Reading a nanobody interface on a GIY-YIG protein

The surface this binder covers is a patch of helices and loops, where positively charged side chains lie among aromatic rings. It belongs to a bacterial GIY-YIG domain-containing protein, of which the sequence shown may be a single domain. The binder is a nanobody, with three variable loops (CDR1, CDR2 and CDR3) on a framework. All structures here are computed, and every effect on binding comes from a calculation rather than an experiment.

Target sequence: MNKGLYILKIRLKEGQEIAVGALGSAYFPSGLYVYVGSAQKGLKARIKRHLARHKRLFWHIDYLLEKAEVIGIESLAGSKEKECVLSQKFCHSGGKVVMKGFGASDCSCPTHLYYLGHPSSE

Starting nanobody: QVKLEESGGGLVQAGGSLRLSCAASGSTISNFIVGWFRQAPGKEREFVADIYWSDGSTYYADSVKGRFTIYRDNYKNTVYLQMNSLKPEDTAVYYCNAGDSIIQREYWGQGTQVTVSS

Structure prediction before any mutation:
Amino acid sequence: MNKGLYILKIRLKEGQEIAVGALGSAYFPSGLYVYVGSAQKGLKARIKRHLARHKRLFWHIDYLLEKAEVIGIESLAGSKEKECVLSQKFCHSGGKVVMKGFGASDCSCPTHLYYLGHPSSE
Amino acid sequence: QVKLEESGGGLVQAGGSLRLSCAASGSTISNFIVGWFRQAPGKEREFVADIYWSDGSTYYADSVKGRFTIYRDNYKNTVYLQMNSLKPEDTAVYYCNAGDSIIQREYWGQGTQVTVSS
Repeated sequence: MNKGLYILKIRLKEGQEIAVGALGSAYFPSGLYVYVGSAQKGLKARIKRHLARHKRLFWHIDYLLEKAEVIGIESLAGSKEKECVLSQKFCHSGGKVVMKGFGASDCSCPTHLYYLGHPSSE
Repeated sequence: QVKLEESGGGLVQAGGSLRLSCAASGSTISNFIVGWFRQAPGKEREFVADIYWSDGSTYYADSVKGRFTIYRDNYKNTVYLQMNSLKPEDTAVYYCNAGDSIIQREYWGQGTQVTVSS
């Protein structure tokens, strides 16, 4: 069984307006984002689809990833319930909501995508 | 509650053909993407093909292009995968997969076995 939680670390190089399917459009500032998801089945296949550069736009995350780059992936053991807990950790750690409802399906979280700003460069 | 029911799997000789069906029930699927993944024993589940319900557009994995055809029947809410020129490496459990673009929810069928003997 390929099951668990995952975090996509995403970099948007240029701030821009992005239309996200039927959810609408919003301005996405440049910088780092995290996307929190889970899969009951096909975790690796879902992650592989997120990484594909050329795919049909369907999921909210597809519209962002057309403009942005996945720069890191973390997989964790856990249930769907823990997805919301993990997502709220980013909210409490200063993550900003750019678009309410992003990636949400059956969760009380305002979003599954958080903006973290710019990384510290050395 | 969306349910996906696959059928049409079985044993076939290399070079043969099979048609898989996936019947969707429990919701209007006009906003859905519906398709197929497969998983051979000990391997990762991999994408095969899908169809976007709203405009009928299709997409195929490179390994099946030209041999497999996905199509739909709007009246039956059913997606078909016509598999021609089957090879032993096509042996796998084939899973129907559907996504709802509005609520961002994904559904899986229980799978149907396809076995291609050489």

Residues are numbered sequentially along each chain, not by an antibody convention. Every substitution is in the binder, and each variant is made from, and compared with, the best design so far.

What happens when I33→L in CDR1 is combined with D100→R in CDR3?

Result: The variant is predicted to bind far worse and is dropped. Beforehand, the binder's I33 rests against target F58, while its D100 only grazes target F58 and W59. Afterwards, the nanobody cannot be placed reliably. An arginine may be unwelcome near this positive surface, but the two substitutions arrive together, so neither can be singled out.

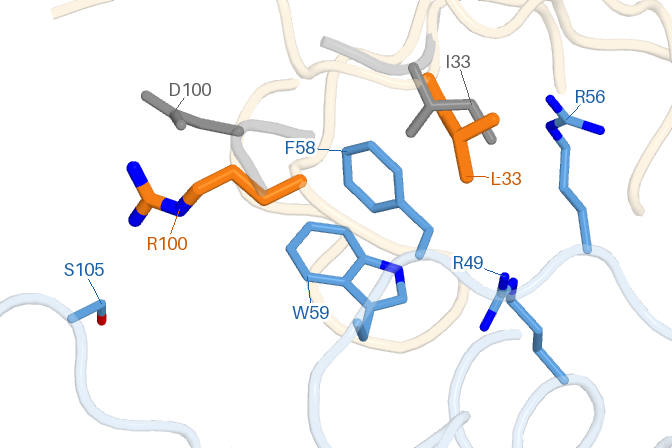
I33→L and D100→R, laid onto the earlier pose near target R49, R56, F58 and W59, with old side chains gray, new ones orange and target residues blue. Dashes in these pictures mark polar contacts in a single prediction; the text counts only contacts that most of the models share.

How does I33→E fare on its own?

Result: Predicted affinity is essentially unchanged, and I33 stays. The glutamate keeps the contact with target F58, lies against target R56, and forms salt bridges with target R49 and R56. The binder's Y59 gains contact with target K55, including a hydrogen bond to its backbone, but the binder's S57 loses its hydrogen bond to target R56. That loss, and the cost of taking a charge out of water, may offset the gains.

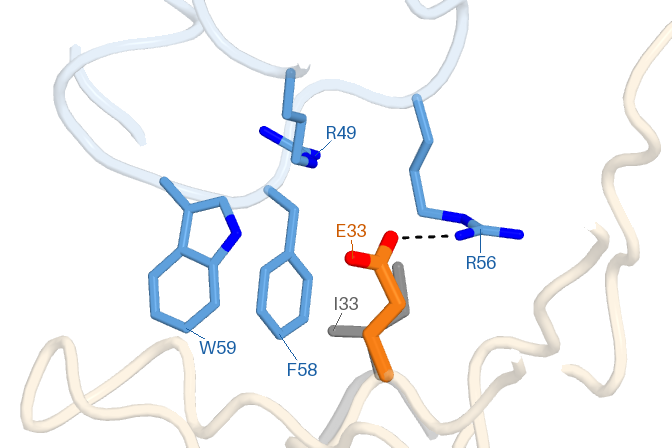
I33→E beside target R49, R56, F58 and W59.

What is the effect of Q104→E in CDR3?

Result: The modelled interface deteriorates, so the glutamine is kept. The binder's Q104 sits against target W59, H60 and G103 and hydrogen-bonds to the backbone of H60. With glutamate, no dependable binding arrangement emerges. The two side chains have nearly the same shape, which points to chemistry: glutamate adds a charge and lacks the amide's hydrogen-bond donor.

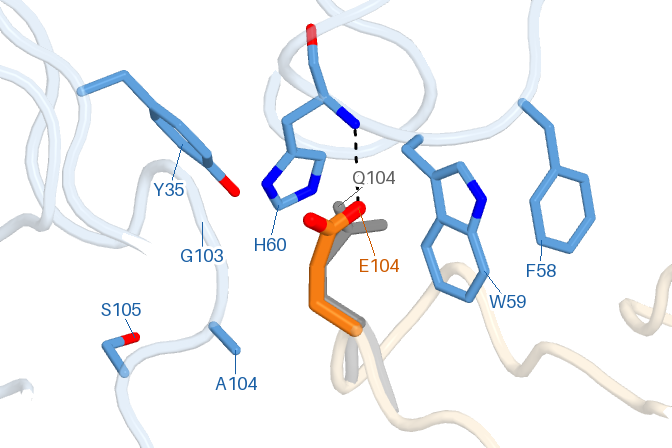
Q104→E among target Y35, F58, W59, H60 and G103.

What does S101→N, also in CDR3, do?

Result: This variant is predicted to bind better and becomes the best design so far. Asparagine lies against target F58, as serine does. Elsewhere, the binder's Q104 gains a further hydrogen bond to target H60, while framework F37 loses contact with target A45. The slightly larger polar side chain may settle the loop in a way that helps Q104.

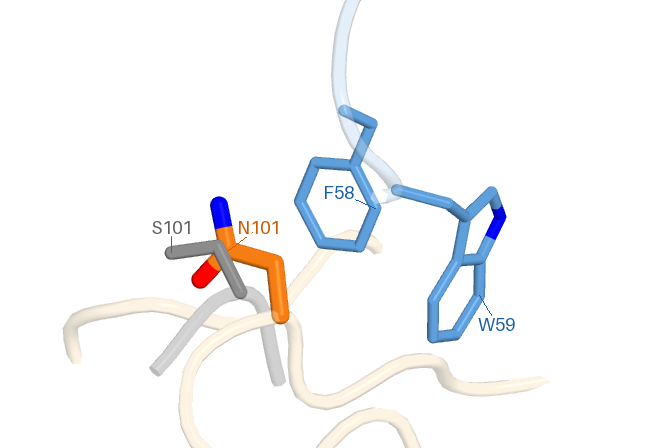
S101→N next to target F58 and W59.

With N101 in place, what follows from E106→G in CDR3?

Result: Predicted affinity is far lower, and the substitution is discarded. The binder's E106 forms a salt bridge with target R46, on a helix, and without it the model finds no convincing placement. Glycine removes the charge and also makes the backbone more flexible, and both could contribute.

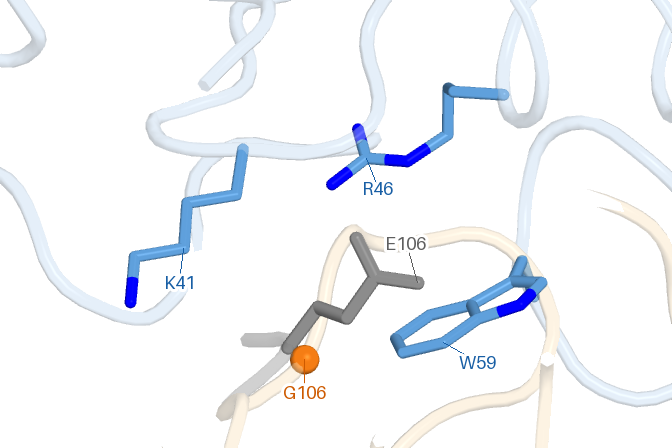
E106→G, laid onto the earlier pose near target K41, R46 and W59.

How does the design respond to D100→L?

Result: It scores far below the best design so far, which keeps D100. The aspartate only brushes target F58 and W59, yet with leucine the binding geometry becomes uncertain. Such light contacts do not explain the loss. Since the earlier variant carrying R100 fares similarly, the aspartate may help shape CDR3 or suit the target's positive charge.

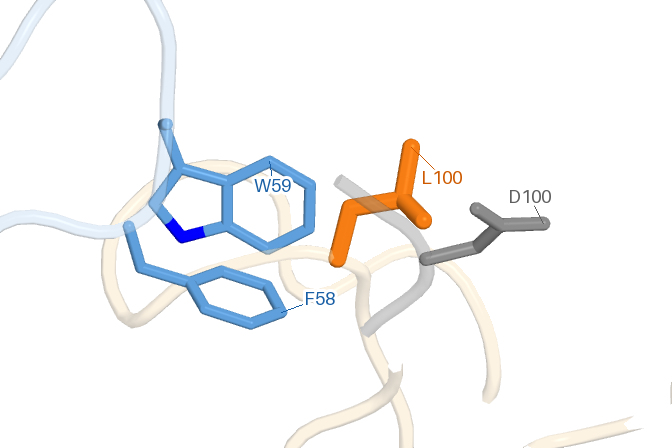
D100→L, laid onto the earlier pose beside target F58 and W59.

What about D50→S in CDR2?

Result: The modelled interface deteriorates sharply, and D50 is retained. In the best design so far, this aspartate makes a salt bridge with target R56. The serine variant has no trustworthy docked position. Serine is shorter and neutral, so the likely cause is that R56 loses its charged partner.

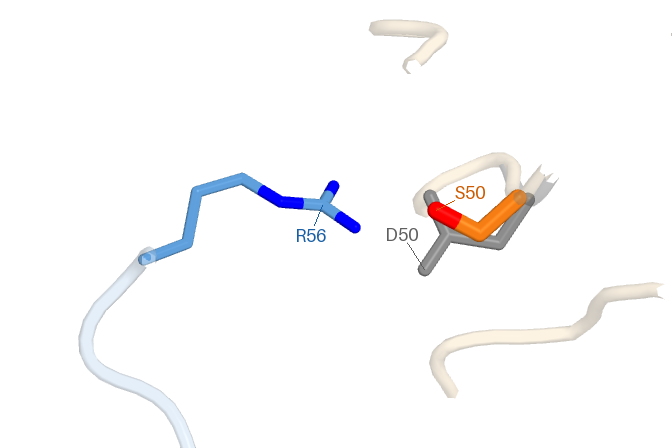
D50→S, laid onto the earlier pose near target R56.

What comes of pairing F32→L in CDR1 with Y59→F in CDR2?

Result: The pair is predicted to bind worse and is set aside. Binder position 32 only skims target F58 with either side chain. The binder's Y59 lies against target R56, whereas F59 hardly reaches it, and framework R45 newly meets target K41. Losing the tyrosine hydroxyl may loosen the fit at R56, though neither substitution is tested alone.

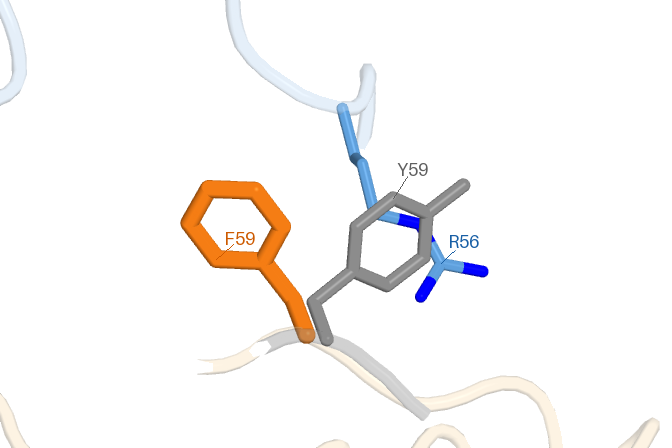
Y59→F beside target R56.

How do F32→Y in CDR1 and I103→L in CDR3 do together?

Result: The variant scores about level with the best design so far, and neither substitution is adopted. The binder's Y32 stays as marginal to target F58 as F32 is. At binder position 103, a backbone hydrogen bond to target S105 gives way to faint contact with target A104 and S105. Both positions seem to tolerate conservative changes, unless opposite effects cancel.

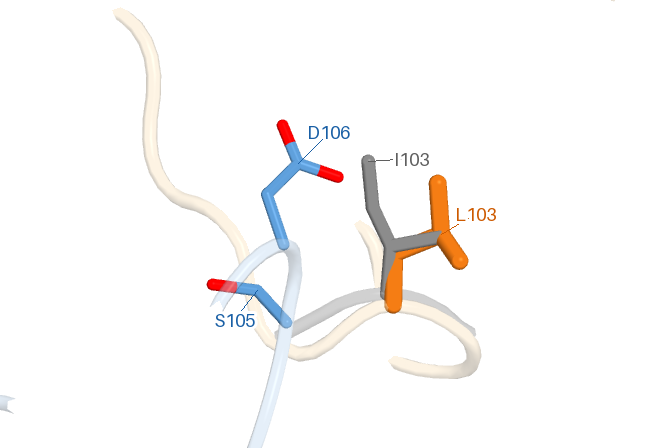
I103→L near target S105 and D106.

What happens with N101→P?

Result: Predicted affinity is lower, so N101 remains. Proline still leans on target F58, but framework W108 loses its hydrogen bond to the backbone of target K41, and framework R45 moves up against that lysine. Proline restricts the backbone and has no NH to donate, so it may reshape CDR3 and shift how the framework sits.

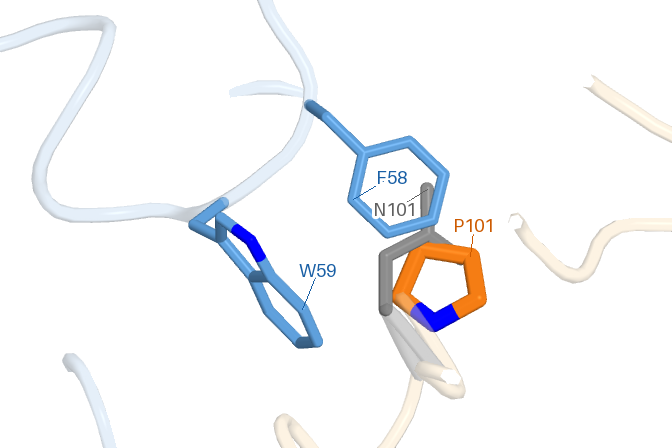
N101→P next to target F58 and W59.

What is the combined effect of Y52→F in CDR2 and Q104→K in CDR3?

Result: This variant is predicted to bind far worse and is not kept. The binder's Y52 contacts target F58, while its Q104 hydrogen-bonds to target H60 and touches G103. After the change, the complex cannot be modelled with confidence. Lysine is the natural suspect, since glutamate at the same position also scores below glutamine, but F52 cannot be cleared.

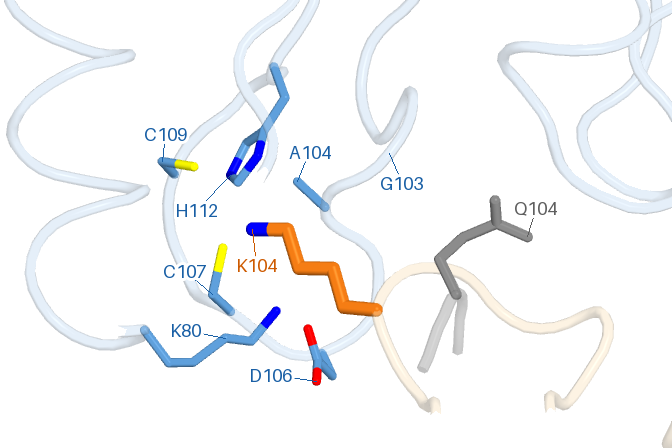
Q104→K, laid onto the earlier pose near target K80, G103, A104 and D106.

How does Y59→W in CDR2 fare alongside E106→F in CDR3?

Result: The modelled interface deteriorates, and both are left behind. The binder's W59 lies against target R56, as the tyrosine does. Its F106 trades the salt bridge with target R46 for nonpolar contact with target A39, R46 and W59, and framework F37 regains target A45. The added contact apparently fails to replace the charge pair, although the tryptophan could share the blame.

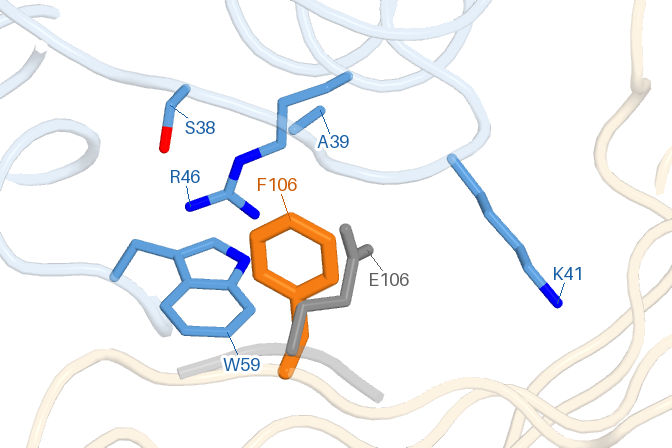
E106→F among target A39, K41, R46 and W59.

What does I102→M in CDR3 bring?

Result: It scores below the best design so far, so I102 stays. Methionine makes fuller contact with target A22, which isoleucine scarcely reaches, and the binder's N101 gains a hydrogen bond to the backbone of target F58. These gains do not account for the outcome. One possibility is that the stiffer, branched isoleucine supports the loop better.

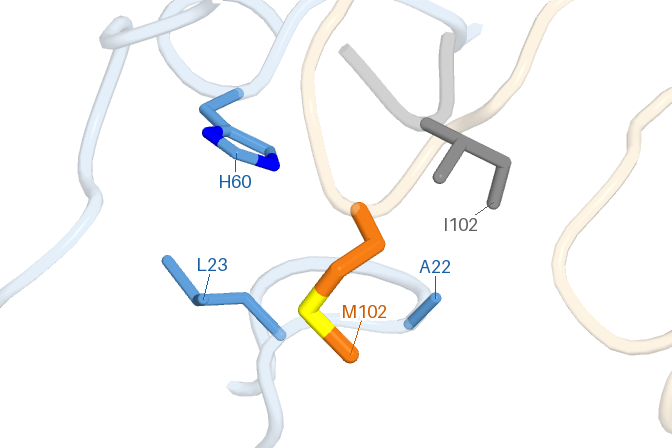
I102→M near target A22, L23 and H60.

What is the outcome of Q104→Y?

Result: The variant is predicted to bind much worse, and Q104 stays. The glutamine's hydrogen bonds to target H60 and its contact with G103 give way to an unresolved binding arrangement. Taken with the glutamate and lysine variants, this suggests a site suited to a neutral amide, with little tolerance for charge or bulk.

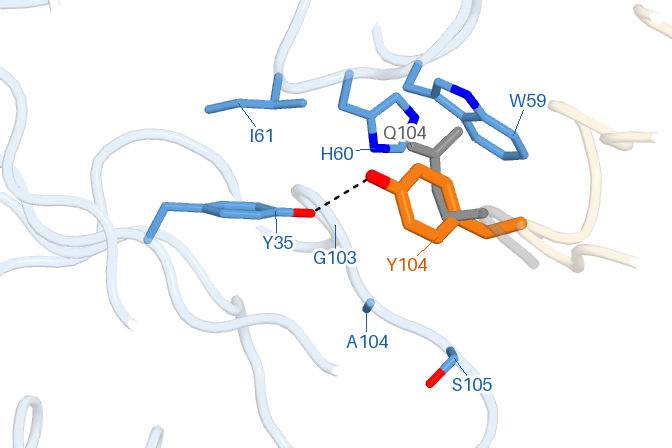
Q104→Y among target Y35, W59, H60 and G103.

How does Y52→L in CDR2 compare?

Result: Predicted affinity is higher, and L52 joins N101 in the best design so far. Leucine keeps the contact with target F58. The binder's I33 now also reaches target R56, and framework R45 meets target K41, while W108 loses its hydrogen bond to that residue's backbone. F58 evidently needs no aromatic partner here, and a smaller hydrophobic side chain may let the neighbouring loops sit closer.

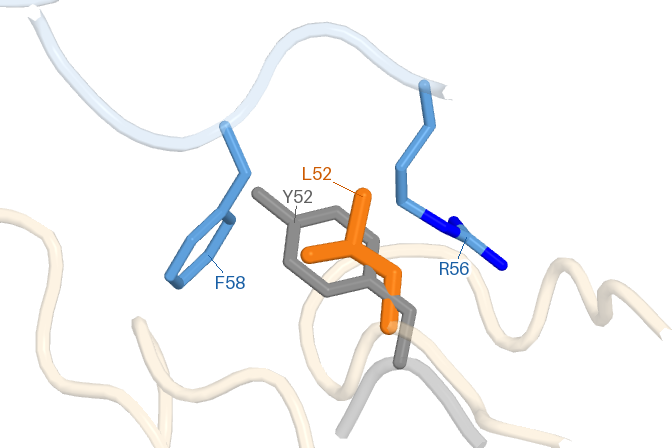
Y52→L beside target R56 and F58.

On this new background, what does I103→M do?

Result: The modelled interface is about as good as before, and the substitution is not taken up. Isoleucine and methionine both make only glancing contact with target A104 and S105. Exchanging one hydrophobic side chain for another seems to matter little where so little of it meets the target.

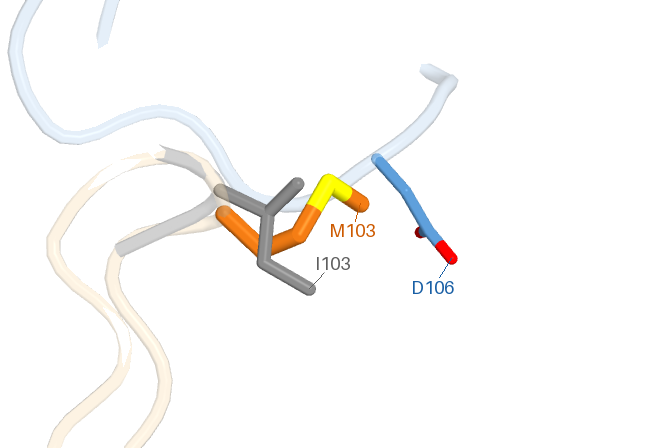
I103→M near target D106.

What if I33→M in CDR1 is made together with I103→M?

Result: The modelled interface improves, and both methionines are carried forward. The binder's M33 lies against target R56 and F58, as isoleucine does. Its M103 now rests on target S105 and makes a backbone hydrogen bond to it. Framework W108 recovers its hydrogen bond to the backbone of target K41, and framework R45 withdraws from that lysine. Because I103→M alone changes little, the gain probably comes from M33 or from the two acting together. A flexible, unbranched chain may mould better to the arginine and the ring.

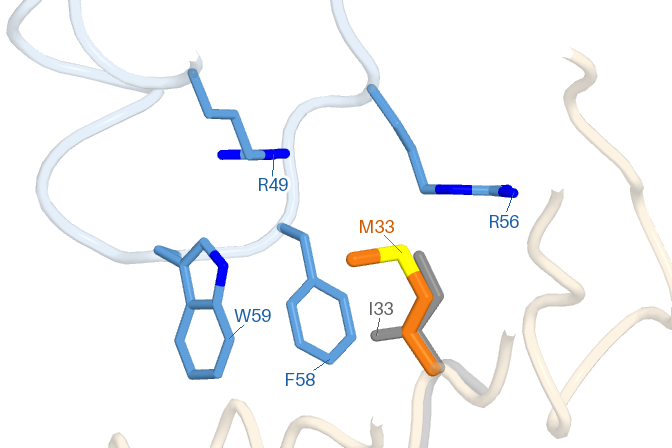
I33→M beside target R49, R56, F58 and W59.

What is the effect of E106→Q?

Result: This variant is predicted to bind worse, so E106 is retained. The salt bridge with target R46 disappears, and the binder's Q106 and Q104 lean on target W59. Hydrogen bonds are lost from binder S57 to target R56, and from binder Y59 and W108 to the backbones of target H54 and K41. Framework R45 also comes close to the like-charged K41. Glutamine keeps glutamate's shape, so the charge itself probably holds the binder in register, consistent with the glycine and phenylalanine variants.

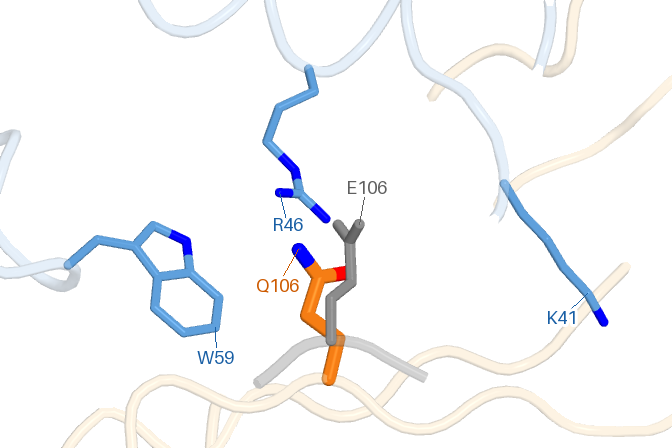
E106→Q near target K41, R46 and W59.

What happens with M33→W?

Result: The variant scores far below the best design so far, and M33 is kept. Methionine fits against target R56 and F58, whereas the tryptophan variant has no credible placement. Isoleucine, glutamate and methionine are all accommodated here, so the large, rigid ring is probably too bulky.

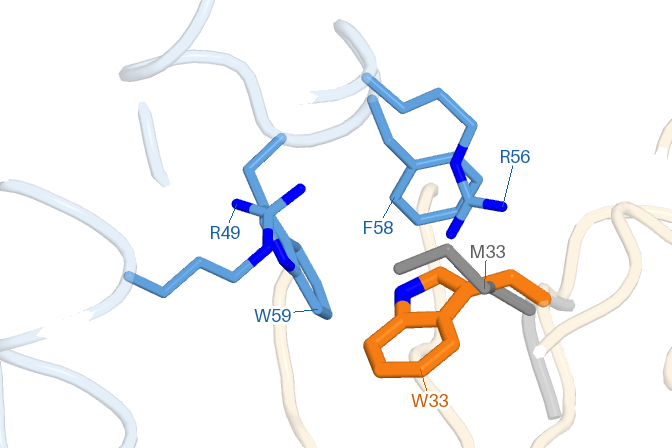
M33→W beside target R49, R56, F58 and W59.

The best design overall carries I33→M, Y52→L, S101→N and I103→M. It is predicted to bind far better than the starting nanobody, and its modelled interface is moderately confident.

Final nanobody: QVKLEESGGGLVQAGGSLRLSCAASGSTISNFMVGWFRQAPGKEREFVADILWSDGSTYYADSVKGRFTIYRDNYKNTVYLQMNSLKPEDTAVYYCNAGDNIMQREYWGQGTQVTVSS

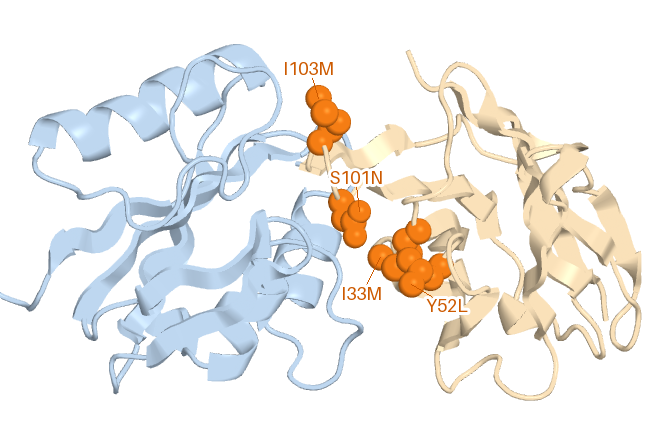
The whole final complex, with the target pale blue, the binder pale orange and the side chains that differ from the start as orange spheres.

For this target, the predictions favor acidic partners for its arginines: binder D50 for target R56, and binder E106 for target R46. They favor the neutral amide of binder Q104 at target H60, and keeping binder D100 despite its slight contact. Around target F58, they favor side chains of moderate size, with leucine at binder position 52, asparagine at 101 and methionine at 33, the last tested only alongside M103.

The modelled interface also includes salt bridges from binder E44 to target K44 and from binder R105 to target D106, and contact between binder W108 and target K41, though none of these binder residues is varied. Binder Y59 and I102 look worth keeping, while positions 32 and 103 seem more forgiving. The predictions argue against removing the acids at 50, 100 and 106, putting charge or bulk at 104, or placing proline at 101 or tryptophan at 33. Extra contacts alone are a poor guide, since several variants gain them with no rise in predicted affinity.